# Substitutions in a nanobody modelled against a UPF0473 protein

The surface covered by the nanobody combined a lysine-bearing helix, the edge of a β-strand, acidic loops and a hydrophobic patch between helix and strands. It belonged to the UPF0473 protein SAMN02745973_00066 from Eubacteriaceae, and the sequence used may be one domain of that protein. All structures and effects on binding were computed, and none was measured.

Target sequence: MQNKENEDIIYLMDENGNEEGFEIIATLTVRNKDYVILFPLEGEDDAAYIFRIDRDDNEEDVLIPVEDDNEFKDVQKEYERLLQNEEE

Starting nanobody (VHH, 119 residues): QVQLAETGGGLVQPGGARTLSCAASESNVYFNYMGWYRQAPGKPRELVAEISSEGRTEYGDSLKGRFTISRDNAANTVNLQMNNLAPEDTALYYCNALQMNGNRFKDYWGQGTQVTVSS

The predicted pose of the binder on its target:
């Protein structure tokens, strides 16, 4: 999936084919892999989502949901660390 | 919706002890982790302790075994027993809870409770 929106906003297709908008609230690297954390622009869902940024054979970025618990926790911990550095 | 409320802060003499408590406003919500962080003036916020719903614990490196975390899953409360307090433990202590489901997470923070250890 290619991100072509504003520098802080992207649109993704959900499993039903509906387009949803997200704010990019963090980009980070953990163990040499790149990740993005998204927060929904609208709706009642007030949670964040973690995606890994992979590249396909055409060197286009693809966002893969991070569902492995260890990978998830590693990324979430790095996110919290980055928030503290930004507050400084 | 869910709010975290900390209690137990205050002024304590060096060598003293304190128990911090945190309660979630709703008891029917599941948290994968609950824990405590602290922030002293001019320093980044740091992990003090966290405990999973299964009881696994992790402690910050600077605590030297002086702190113990526990939780009551039915009441959605988390407690931090702090022993042998020293001036370097002076900080604003924040309760934290984390929900994880798939690639989705929601992070909750209390307003913080001040612990001040007199020098």
């Amino acid at each position: 999936m290619q991100n072509k929106e504003n520098e802080d906003i992207i649109y993704l297709m959900d499993e039903n084919g509906n387009e949803e908008g997200f704010e990019i609230i963090a980009t980070l690297t953990v163990r040499n892999k790149d990740y993005v954390i998204l927060f929904p622009l609208e709706g009642e869902d007030d949670a964040a989502y973690i995606f890994r940024i992979d590249r396909d054979d055409n060197e286009e970025d693809v966002l893969i949901p991070v569902e492995d618990d260890n990978e998830f926790k590693d990324v979430q911990k790095e996110y919290e660390r980055l928030l503290q550095n930004e507050e400084e | 919706q869910v709010q975290l409320a900390e209690t137990g802060g205050g002024l304590v003499q060096p060598g003293g002890a304190r128990t911090l408590s945190c309660a979630a406003s709703e008891s029917n919500v599941y948290f994968n982790y609950m824990g405590w962080y602290r922030q002293a003036p001019g320093k980044p916020r740091e992990l003090v302790a966290e405990i999973s719903s299964e009881g696994r614990t992790e402690y910050g490196d600077s605590l030297k075994g002086r702190f113990t975390i526990s939780r009551d899953n039915a009441a959605n409360t988390v407690n931090l027993q702090m022993n042998n307090l020293a001036p370097e433990d002076t900080a604003l202590y924040y309760c934290n809870a984390l929900q994880m489901n798939g690639n989705r997470f929601k992070d909750y923070w209390g307003q913080g409770t001040q612990v001040t250890v007199s020098s």

Residues are numbered sequentially along each chain, without an antibody numbering scheme. In the starting model, the binder's CDR3 loop lay along the target strand and reached the hydrophobic patch, while CDR1, CDR2 and the framework faced the helix. Each mutant was made from, and compared with, the working design, meaning the best sequence up to that point.

(1) Tyr33Gly removed a CDR1 ring that rested against Lys73 of the target helix. Predicted binding was much weaker, and the starting sequence remained the working design. The mutant could not be placed reliably on the target. Glycine probably left the lysine's hydrocarbon stem uncovered and may also have loosened the loop.

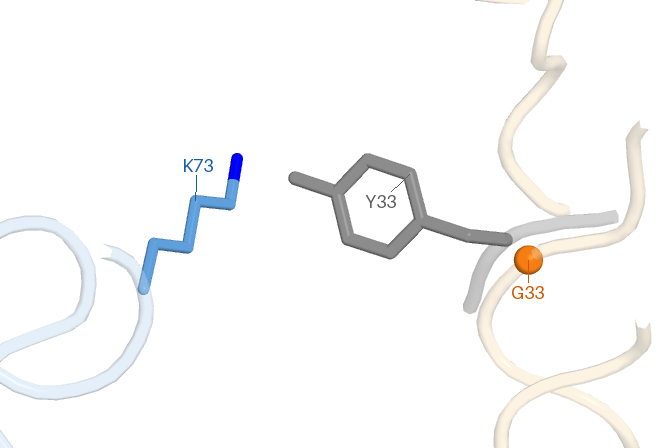
Tyr33Gly beside target Lys73, with the old side chain in gray, the new one in orange and target residues in blue, as in all close-ups. Only one of the repeated predictions is pictured each time, with dashes for its possible hydrogen bonds; a bond that most other predictions lack is treated as absent in the text.

(2) Val29Ile enlarged a CDR1 residue that had no consistent contact with the target. Predicted binding was essentially unchanged, and valine was kept. Isoleucine also stayed clear of the target, so its extra carbon presumably had little to act on, although binder Lys106 lost contact with target Ala47.

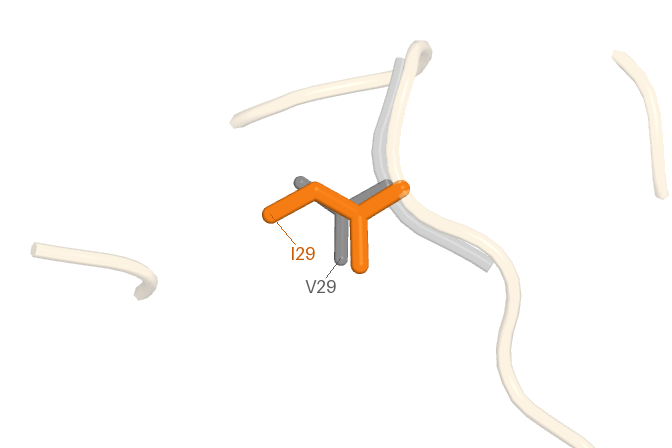
Val29Ile, with no target residue near enough to be drawn.

(3) Asn103Ser/Arg104Pro/Lys106Arg altered CDR3. Asn103 had hydrogen-bonded to the backbone of target Ile50 and touched Tyr49, Pro65 and Val66. Arg104 and Lys106 had formed salt bridges with target Asp45 and Asp46, respectively. By the model, this mutant was far less likely to bind, and it was discarded. No dependable arrangement of the complex emerged. Proline could have distorted the backbone pairing with the target strand, but the effects of the substitutions could not be separated.

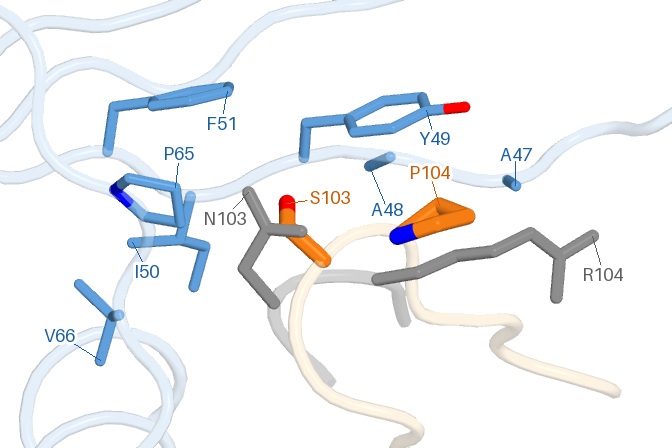
Asn103Ser and Arg104Pro near target Ala47, Tyr49, Ile50, Pro65 and Val66.

(4) Arg104Leu replaced the CDR3 arginine that paired with target Asp45 and lay against Ala47 and Tyr49. The predicted effect was strongly negative, so arginine stayed. The model gave no trustworthy complex. Leucine could supply hydrocarbon surface but no charge, which suggested that arginine's long reach to the acidic loop mattered.

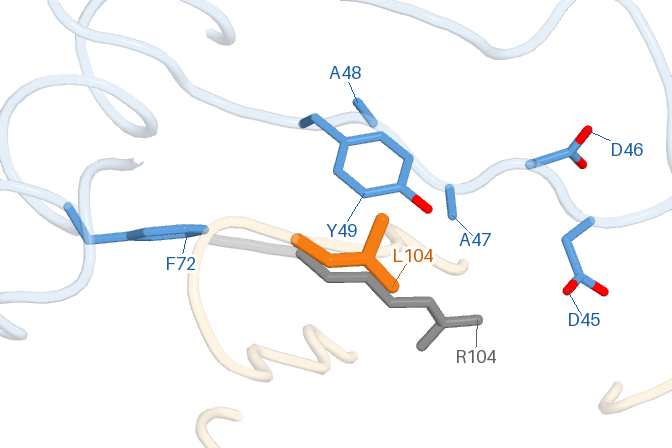
Arg104Leu with target Asp45, Asp46, Ala47 and Tyr49.

(5) Glu50Tyr changed a CDR2 residue that formed a salt bridge with target Lys73. Predicted binding was weaker, and the substitution was dropped. The mutant's position on the target was uncertain. A bulky neutral ring was probably a poor replacement for a carboxylate facing lysine.

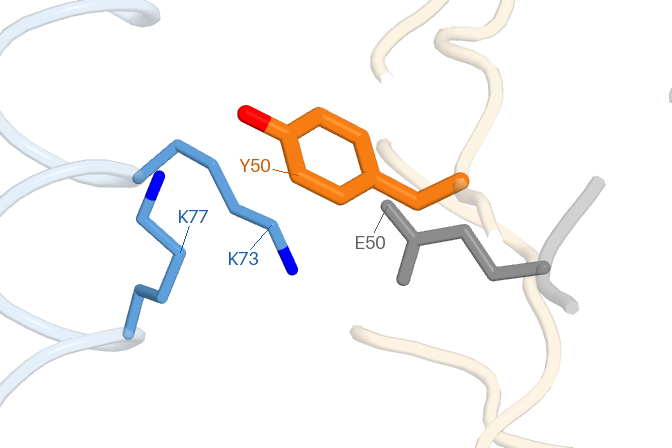
Glu50Tyr opposite target Lys73 and Lys77.

(6) Met100Arg exchanged a CDR3 methionine that lay against target Phe72. The predicted effect was positive, and this mutant became the working design. Arginine preserved the Phe72 contact, added a salt bridge with target Asp69 and hydrogen-bonded to the backbone of Glu67. Its hydrocarbon stem and charged tip apparently suited a site where an aromatic ring adjoined acidic residues.

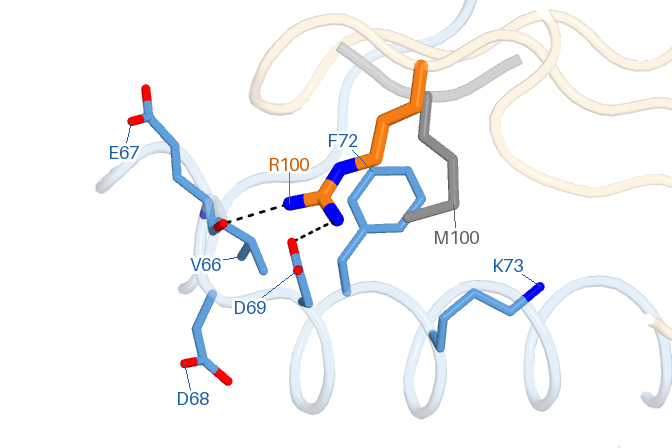
Met100Arg among target Val66, Glu67, Asp69 and Phe72.

(7) Glu54Asp/Leu98Asn/Gln99Glu combined a CDR2 substitution with two in CDR3. Glu54 and Gln99 had no regular target partner, and Leu98 only grazed target Phe72, Lys73 and Gln76. Predicted binding was stronger, and all three were carried forward. The new residues made only marginal contact, Asp54 with target Asn70 and the others with Gln76. In CDR1, however, Tyr30 gained a hydrogen bond to target Asp69, and Asn32 gained one to Gln76. The benefit may therefore have come from the loops settling differently, and no single substitution could be credited.

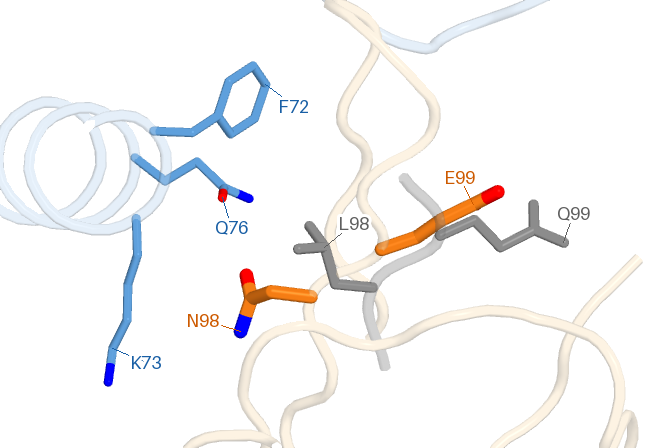
Leu98Asn and Gln99Glu near target Phe72, Lys73 and Gln76.

(8) Asn98Gln lengthened the CDR3 amide that brushed target Gln76. The model made this mutant less likely to bind, and asparagine was retained. Glutamine formed its own hydrogen bond to Gln76, but the bonds from binder Asn32 to Gln76 and from Tyr30 to target Asp69 disappeared. The longer side chain seemed to gain its contact at the expense of CDR1.

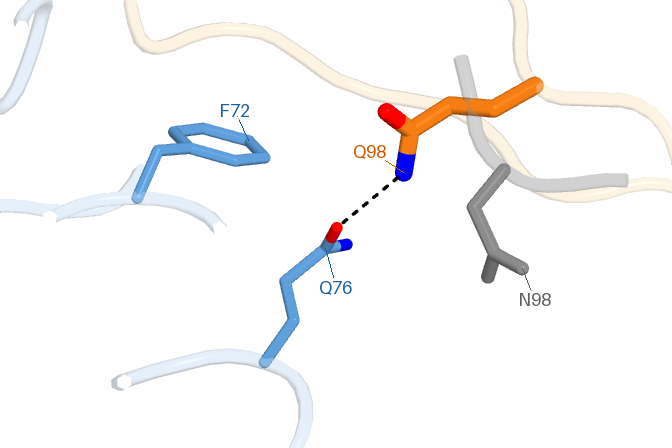
Asn98Gln beside target Phe72 and Gln76.

(9) Arg100Met restored the original CDR3 residue. In the working design, arginine paired with target Asp69, touched Phe72 and now hydrogen-bonded to the backbone of Val66. Predicted binding became much weaker, so Arg100 remained. Methionine touched Asp69 and Phe72 but made neither polar interaction, and binder Tyr33 lost contact with target Lys73 and Lys77. As in mutant 6, the charged tip appeared to provide what hydrophobic contact alone could not.

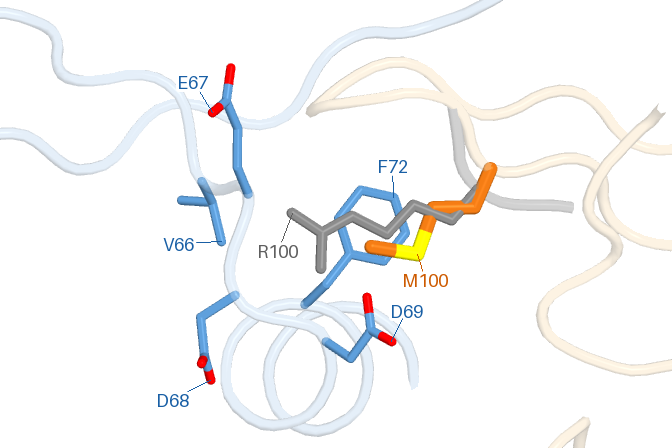
Arg100Met with target Val66, Glu67, Asp69 and Phe72.

(10) Phe105Ser removed the CDR3 ring nestled among target Ile37, Ala48, Tyr49, Ile50, Phe72, Gln76 and Tyr79. The predicted effect was negative, and the mutant was set aside. Serine kept the backbone hydrogen bond to Ala48, touched Phe72 and hydrogen-bonded to Gln76. It left most of the hydrophobic patch uncovered, however, which probably outweighed the new polar contact.

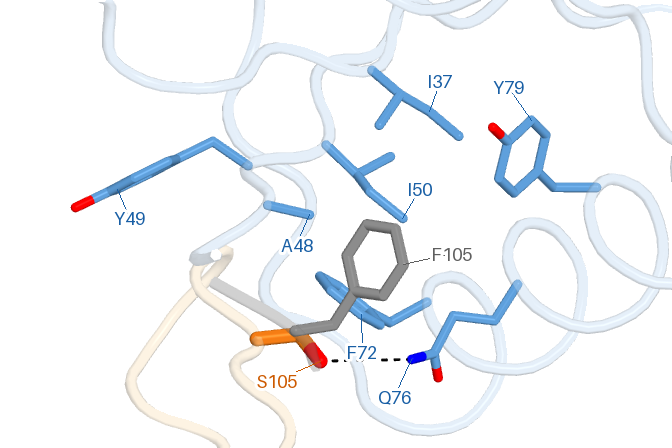
Phe105Ser amid target Ile37, Ala48, Ile50, Phe72, Gln76 and Tyr79.

(11) Tyr33His put a smaller ring at the CDR1 position that by now spanned target Lys73, Gln76 and Lys77. Binding was predicted to be weaker, and tyrosine was kept. Histidine reached only Lys73, and binder Tyr30 lost its close fit against target Asp69. Together with the glycine mutant, this suggested that the helix face favored a broad aromatic side chain.

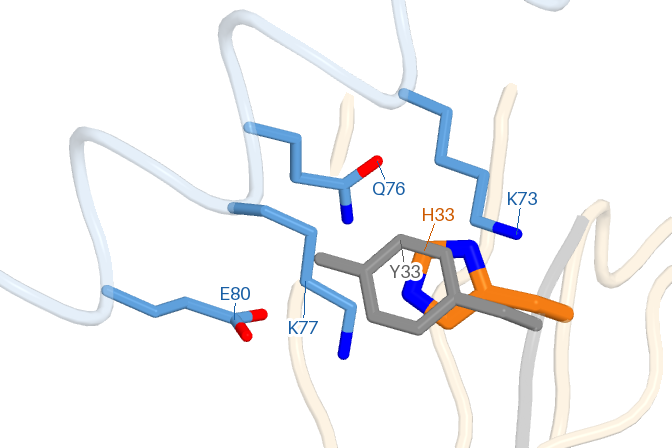
Tyr33His against target Lys73, Gln76 and Lys77.

(12) Glu50Asp shortened the CDR2 acid, which at this stage formed salt bridges with target Lys73 and Lys77 and also leaned on the latter. By the model, the mutant was more likely to bind, and it became the working design. Aspartate kept both salt bridges, while binder Lys106 switched its ionic partner from target Asp46 to Asp45. The shorter acid may have held the lysines with less flexibility, but the contacts did not clearly explain the gain.

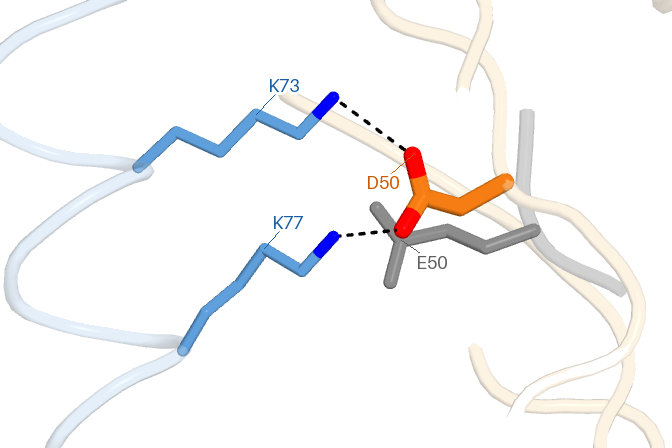
Glu50Asp facing target Lys73 and Lys77.

(13) Asp54Tyr introduced a large ring at a CDR2 position that only skimmed target Asn70. The predicted effect was strongly negative, and aspartate stayed. Tyrosine settled against target Asp69, while binder Ser52 lost its hydrogen bond to Lys73 and Lys106 lost its salt bridge with Asp45. Despite new contacts elsewhere, including binder Tyr37 with target Glu80, the added bulk may have shifted the nanobody unfavorably.

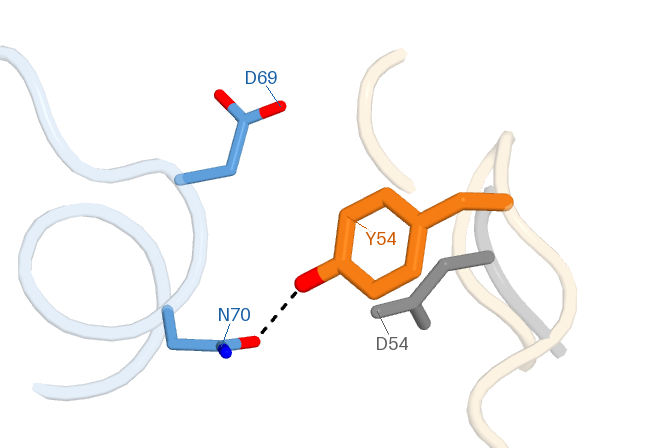
Asp54Tyr near target Asp69 and Asn70.

(14) Phe105Asn placed an amide where the CDR3 ring filled the patch around target Ile37, Ile50, Phe72 and Tyr79. Weaker binding was predicted, so phenylalanine remained. Asparagine hydrogen-bonded to target Gln76 and the Ala48 backbone and still touched Phe72, but it did not reach Ile37, Ile50 or Tyr79. As with serine, hydrogen bonds apparently could not compensate for lost hydrophobic burial.

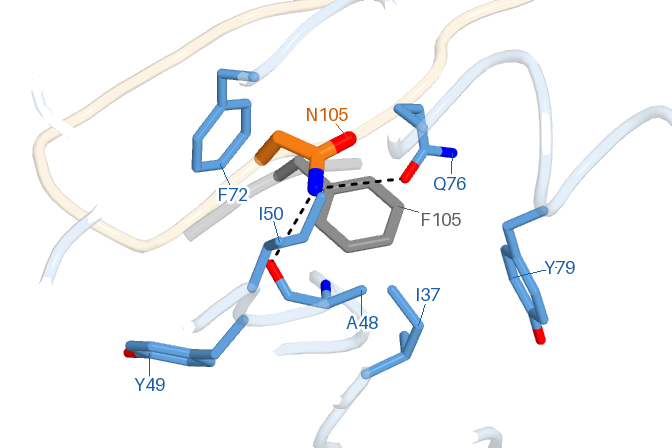
Phe105Asn among target Ile37, Ala48, Ile50, Phe72, Gln76 and Tyr79.

(15) Asn32Gln extended the CDR1 side chain that hydrogen-bonded to target Gln76. This mutant was far less likely to bind, according to the model, and was not kept. Glutamine made only glancing contact with target Asp69, Phe72 and Gln76, and the hydrogen bonds from binder Tyr30 to Asp69 and from Ser52 to Lys73 were also lost. The extra methylene probably put the amide out of register with its partner.

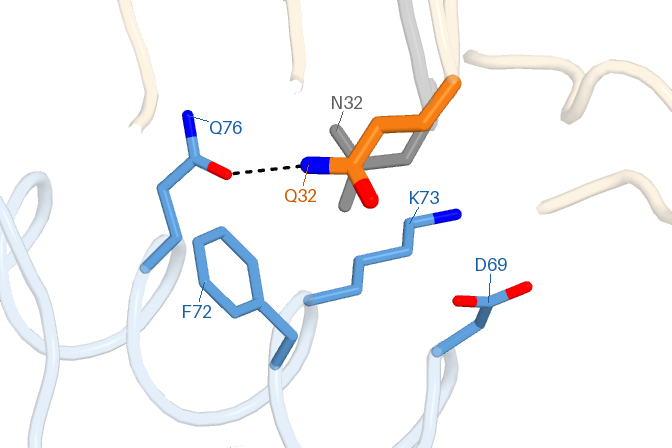
Asn32Gln near target Asp69, Phe72, Lys73 and Gln76.

(16) Asp50Ile replaced the CDR2 carboxylate that bridged target Lys73 and Lys77. Predicted binding was much weaker, and aspartate was retained. Isoleucine found no lasting partner on the target, and binder Tyr33 lost contact with Gln76 and Lys77. Like the tyrosine of mutant 5, it offered the lysines no countercharge, the likely cause of the decline.

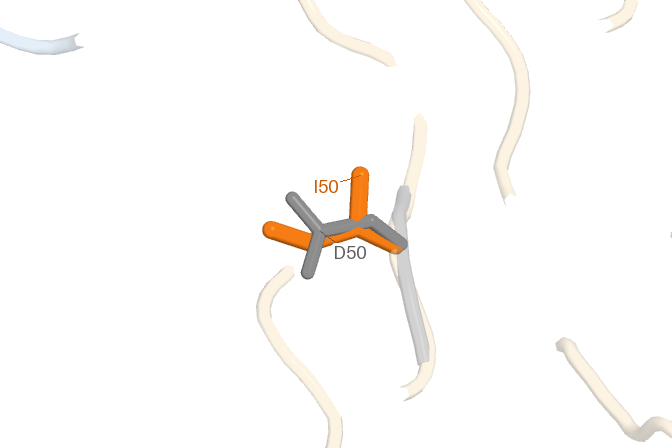
Asp50Ile, with the old binder laid onto the new pose and no target residue close enough to be drawn.

(17) Arg56Glu reversed the charge of a CDR2 residue in slight contact with target Asn70 and Lys73. The predicted effect was large and negative, so arginine stayed. Glutamate remained at the fringe of Lys73 without forming a salt bridge, and binder Tyr30, Asn32 and Arg45 lost their hydrogen bonds to the target. The residue's own contacts did not account for so large an effect. Repulsion from a target that is acidic overall was one possibility.

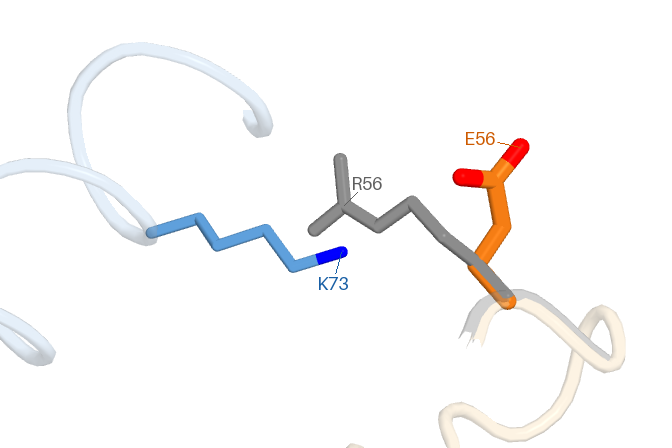
Arg56Glu near target Lys73, with the old binder laid onto the new pose.

(18) Asp50Gln/Arg100Pro/Phe105Ser changed the CDR2 partner of target Lys73 and Lys77, the CDR3 partner of Asp69, and the ring in the hydrophobic patch. Much weaker binding was predicted, and the working design stood. The model could not settle on a credible complex. Phe105Ser had been unfavorable alone, and removing the salt bridges probably compounded the loss, although each substitution's share was unknown.

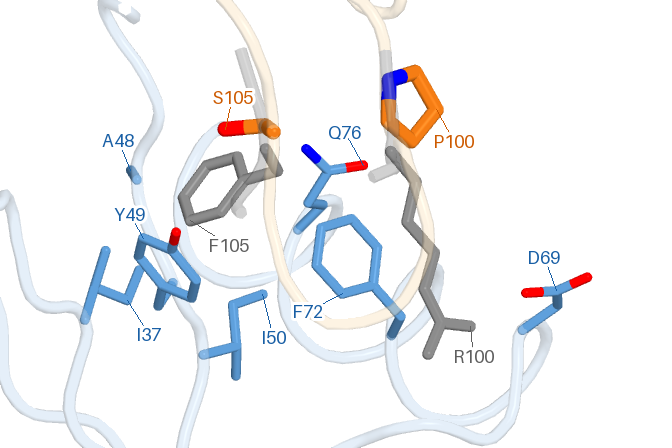
Phe105Ser and Arg100Pro with target Ile37, Ile50, Asp69, Phe72 and Gln76.

(19) Asn32Asp/Arg56Asp/Arg100Met altered all three CDRs. Asn32 had hydrogen-bonded to target Gln76, Arg56 had brushed Asn70 and Lys73, and Arg100 had paired with Asp69. The predicted effect was strongly negative, and none of the substitutions was adopted. No reliable binding mode was found. Arg100Met alone had already caused a large predicted loss, and the added negative charge may have further disfavored approach to the acidic target.

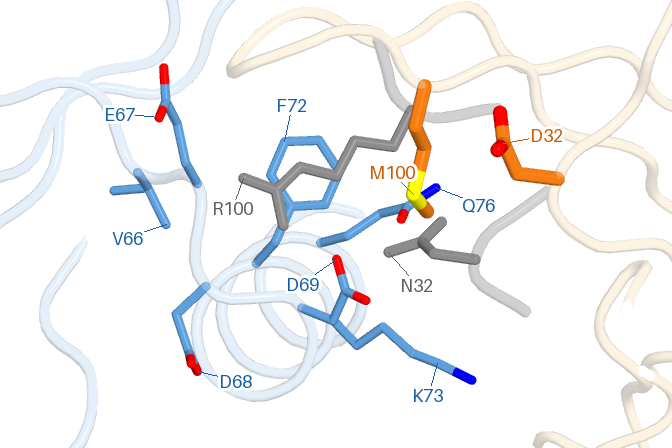
Arg100Met and Asn32Asp near target Val66, Asp69, Phe72 and Gln76.

The best design overall was mutant 12, which carried Glu50Asp/Glu54Asp/Leu98Asn/Gln99Glu/Met100Arg relative to the start. Its predicted binding was much stronger than that of the starting nanobody, and its interface was modelled with confidence.

Final sequence: QVQLAETGGGLVQPGGARTLSCAASESNVYFNYMGWYRQAPGKPRELVADISSDGRTEYGDSLKGRFTISRDNAANTVNLQMNNLAPEDTALYYCNANERNGNRFKDYWGQGTQVTVSS

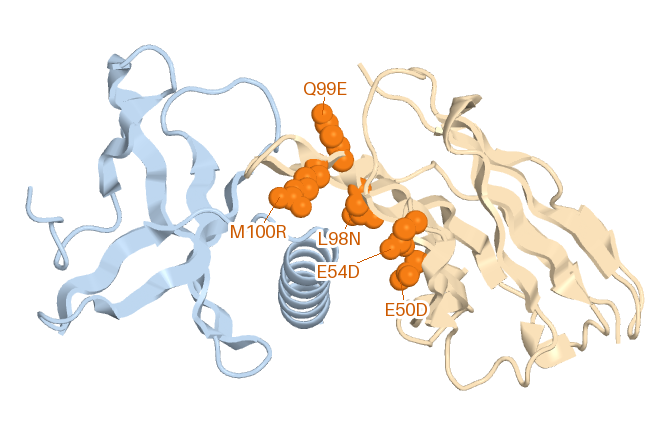
The whole final complex, with the target in pale blue, the binder in pale orange and the side chains that differ from the start as orange spheres.

The predictions favored a binder that matched charge locally around a hydrophobic center. In CDR3, they favored a large nonpolar ring, Phe105, in the patch formed by target Ile37, Ile50, Phe72 and Tyr79. They also favored long basic side chains on the flanks, with Arg100 reaching target Asp69 and Arg104 reaching Asp45. Binder Asn103 and Phe105 paired with the target strand through their backbones and Lys106 joined the acidic loop, although positions 103 and 106 were never varied alone.

Along the helix, the predictions favored an acid at binder position 50, preferably aspartate, facing target Lys73 and Lys77, with the broad ring of Tyr33 lying across them. Near target Gln76, asparagine was preferred to glutamine at binder positions 32 and 98. Tyr30, Ser52 and Glu58 supplied further polar contacts but were not tested by substitution.

The changes to avoid, by the model, were loss of charge at binder positions 50, 100 or 104, smaller side chains at 33 or 105, a bulky ring at 54 and an acid at 56. A new hydrogen bond was generally not favored when it came at the cost of hydrophobic burial or of the contacts made by neighboring loops.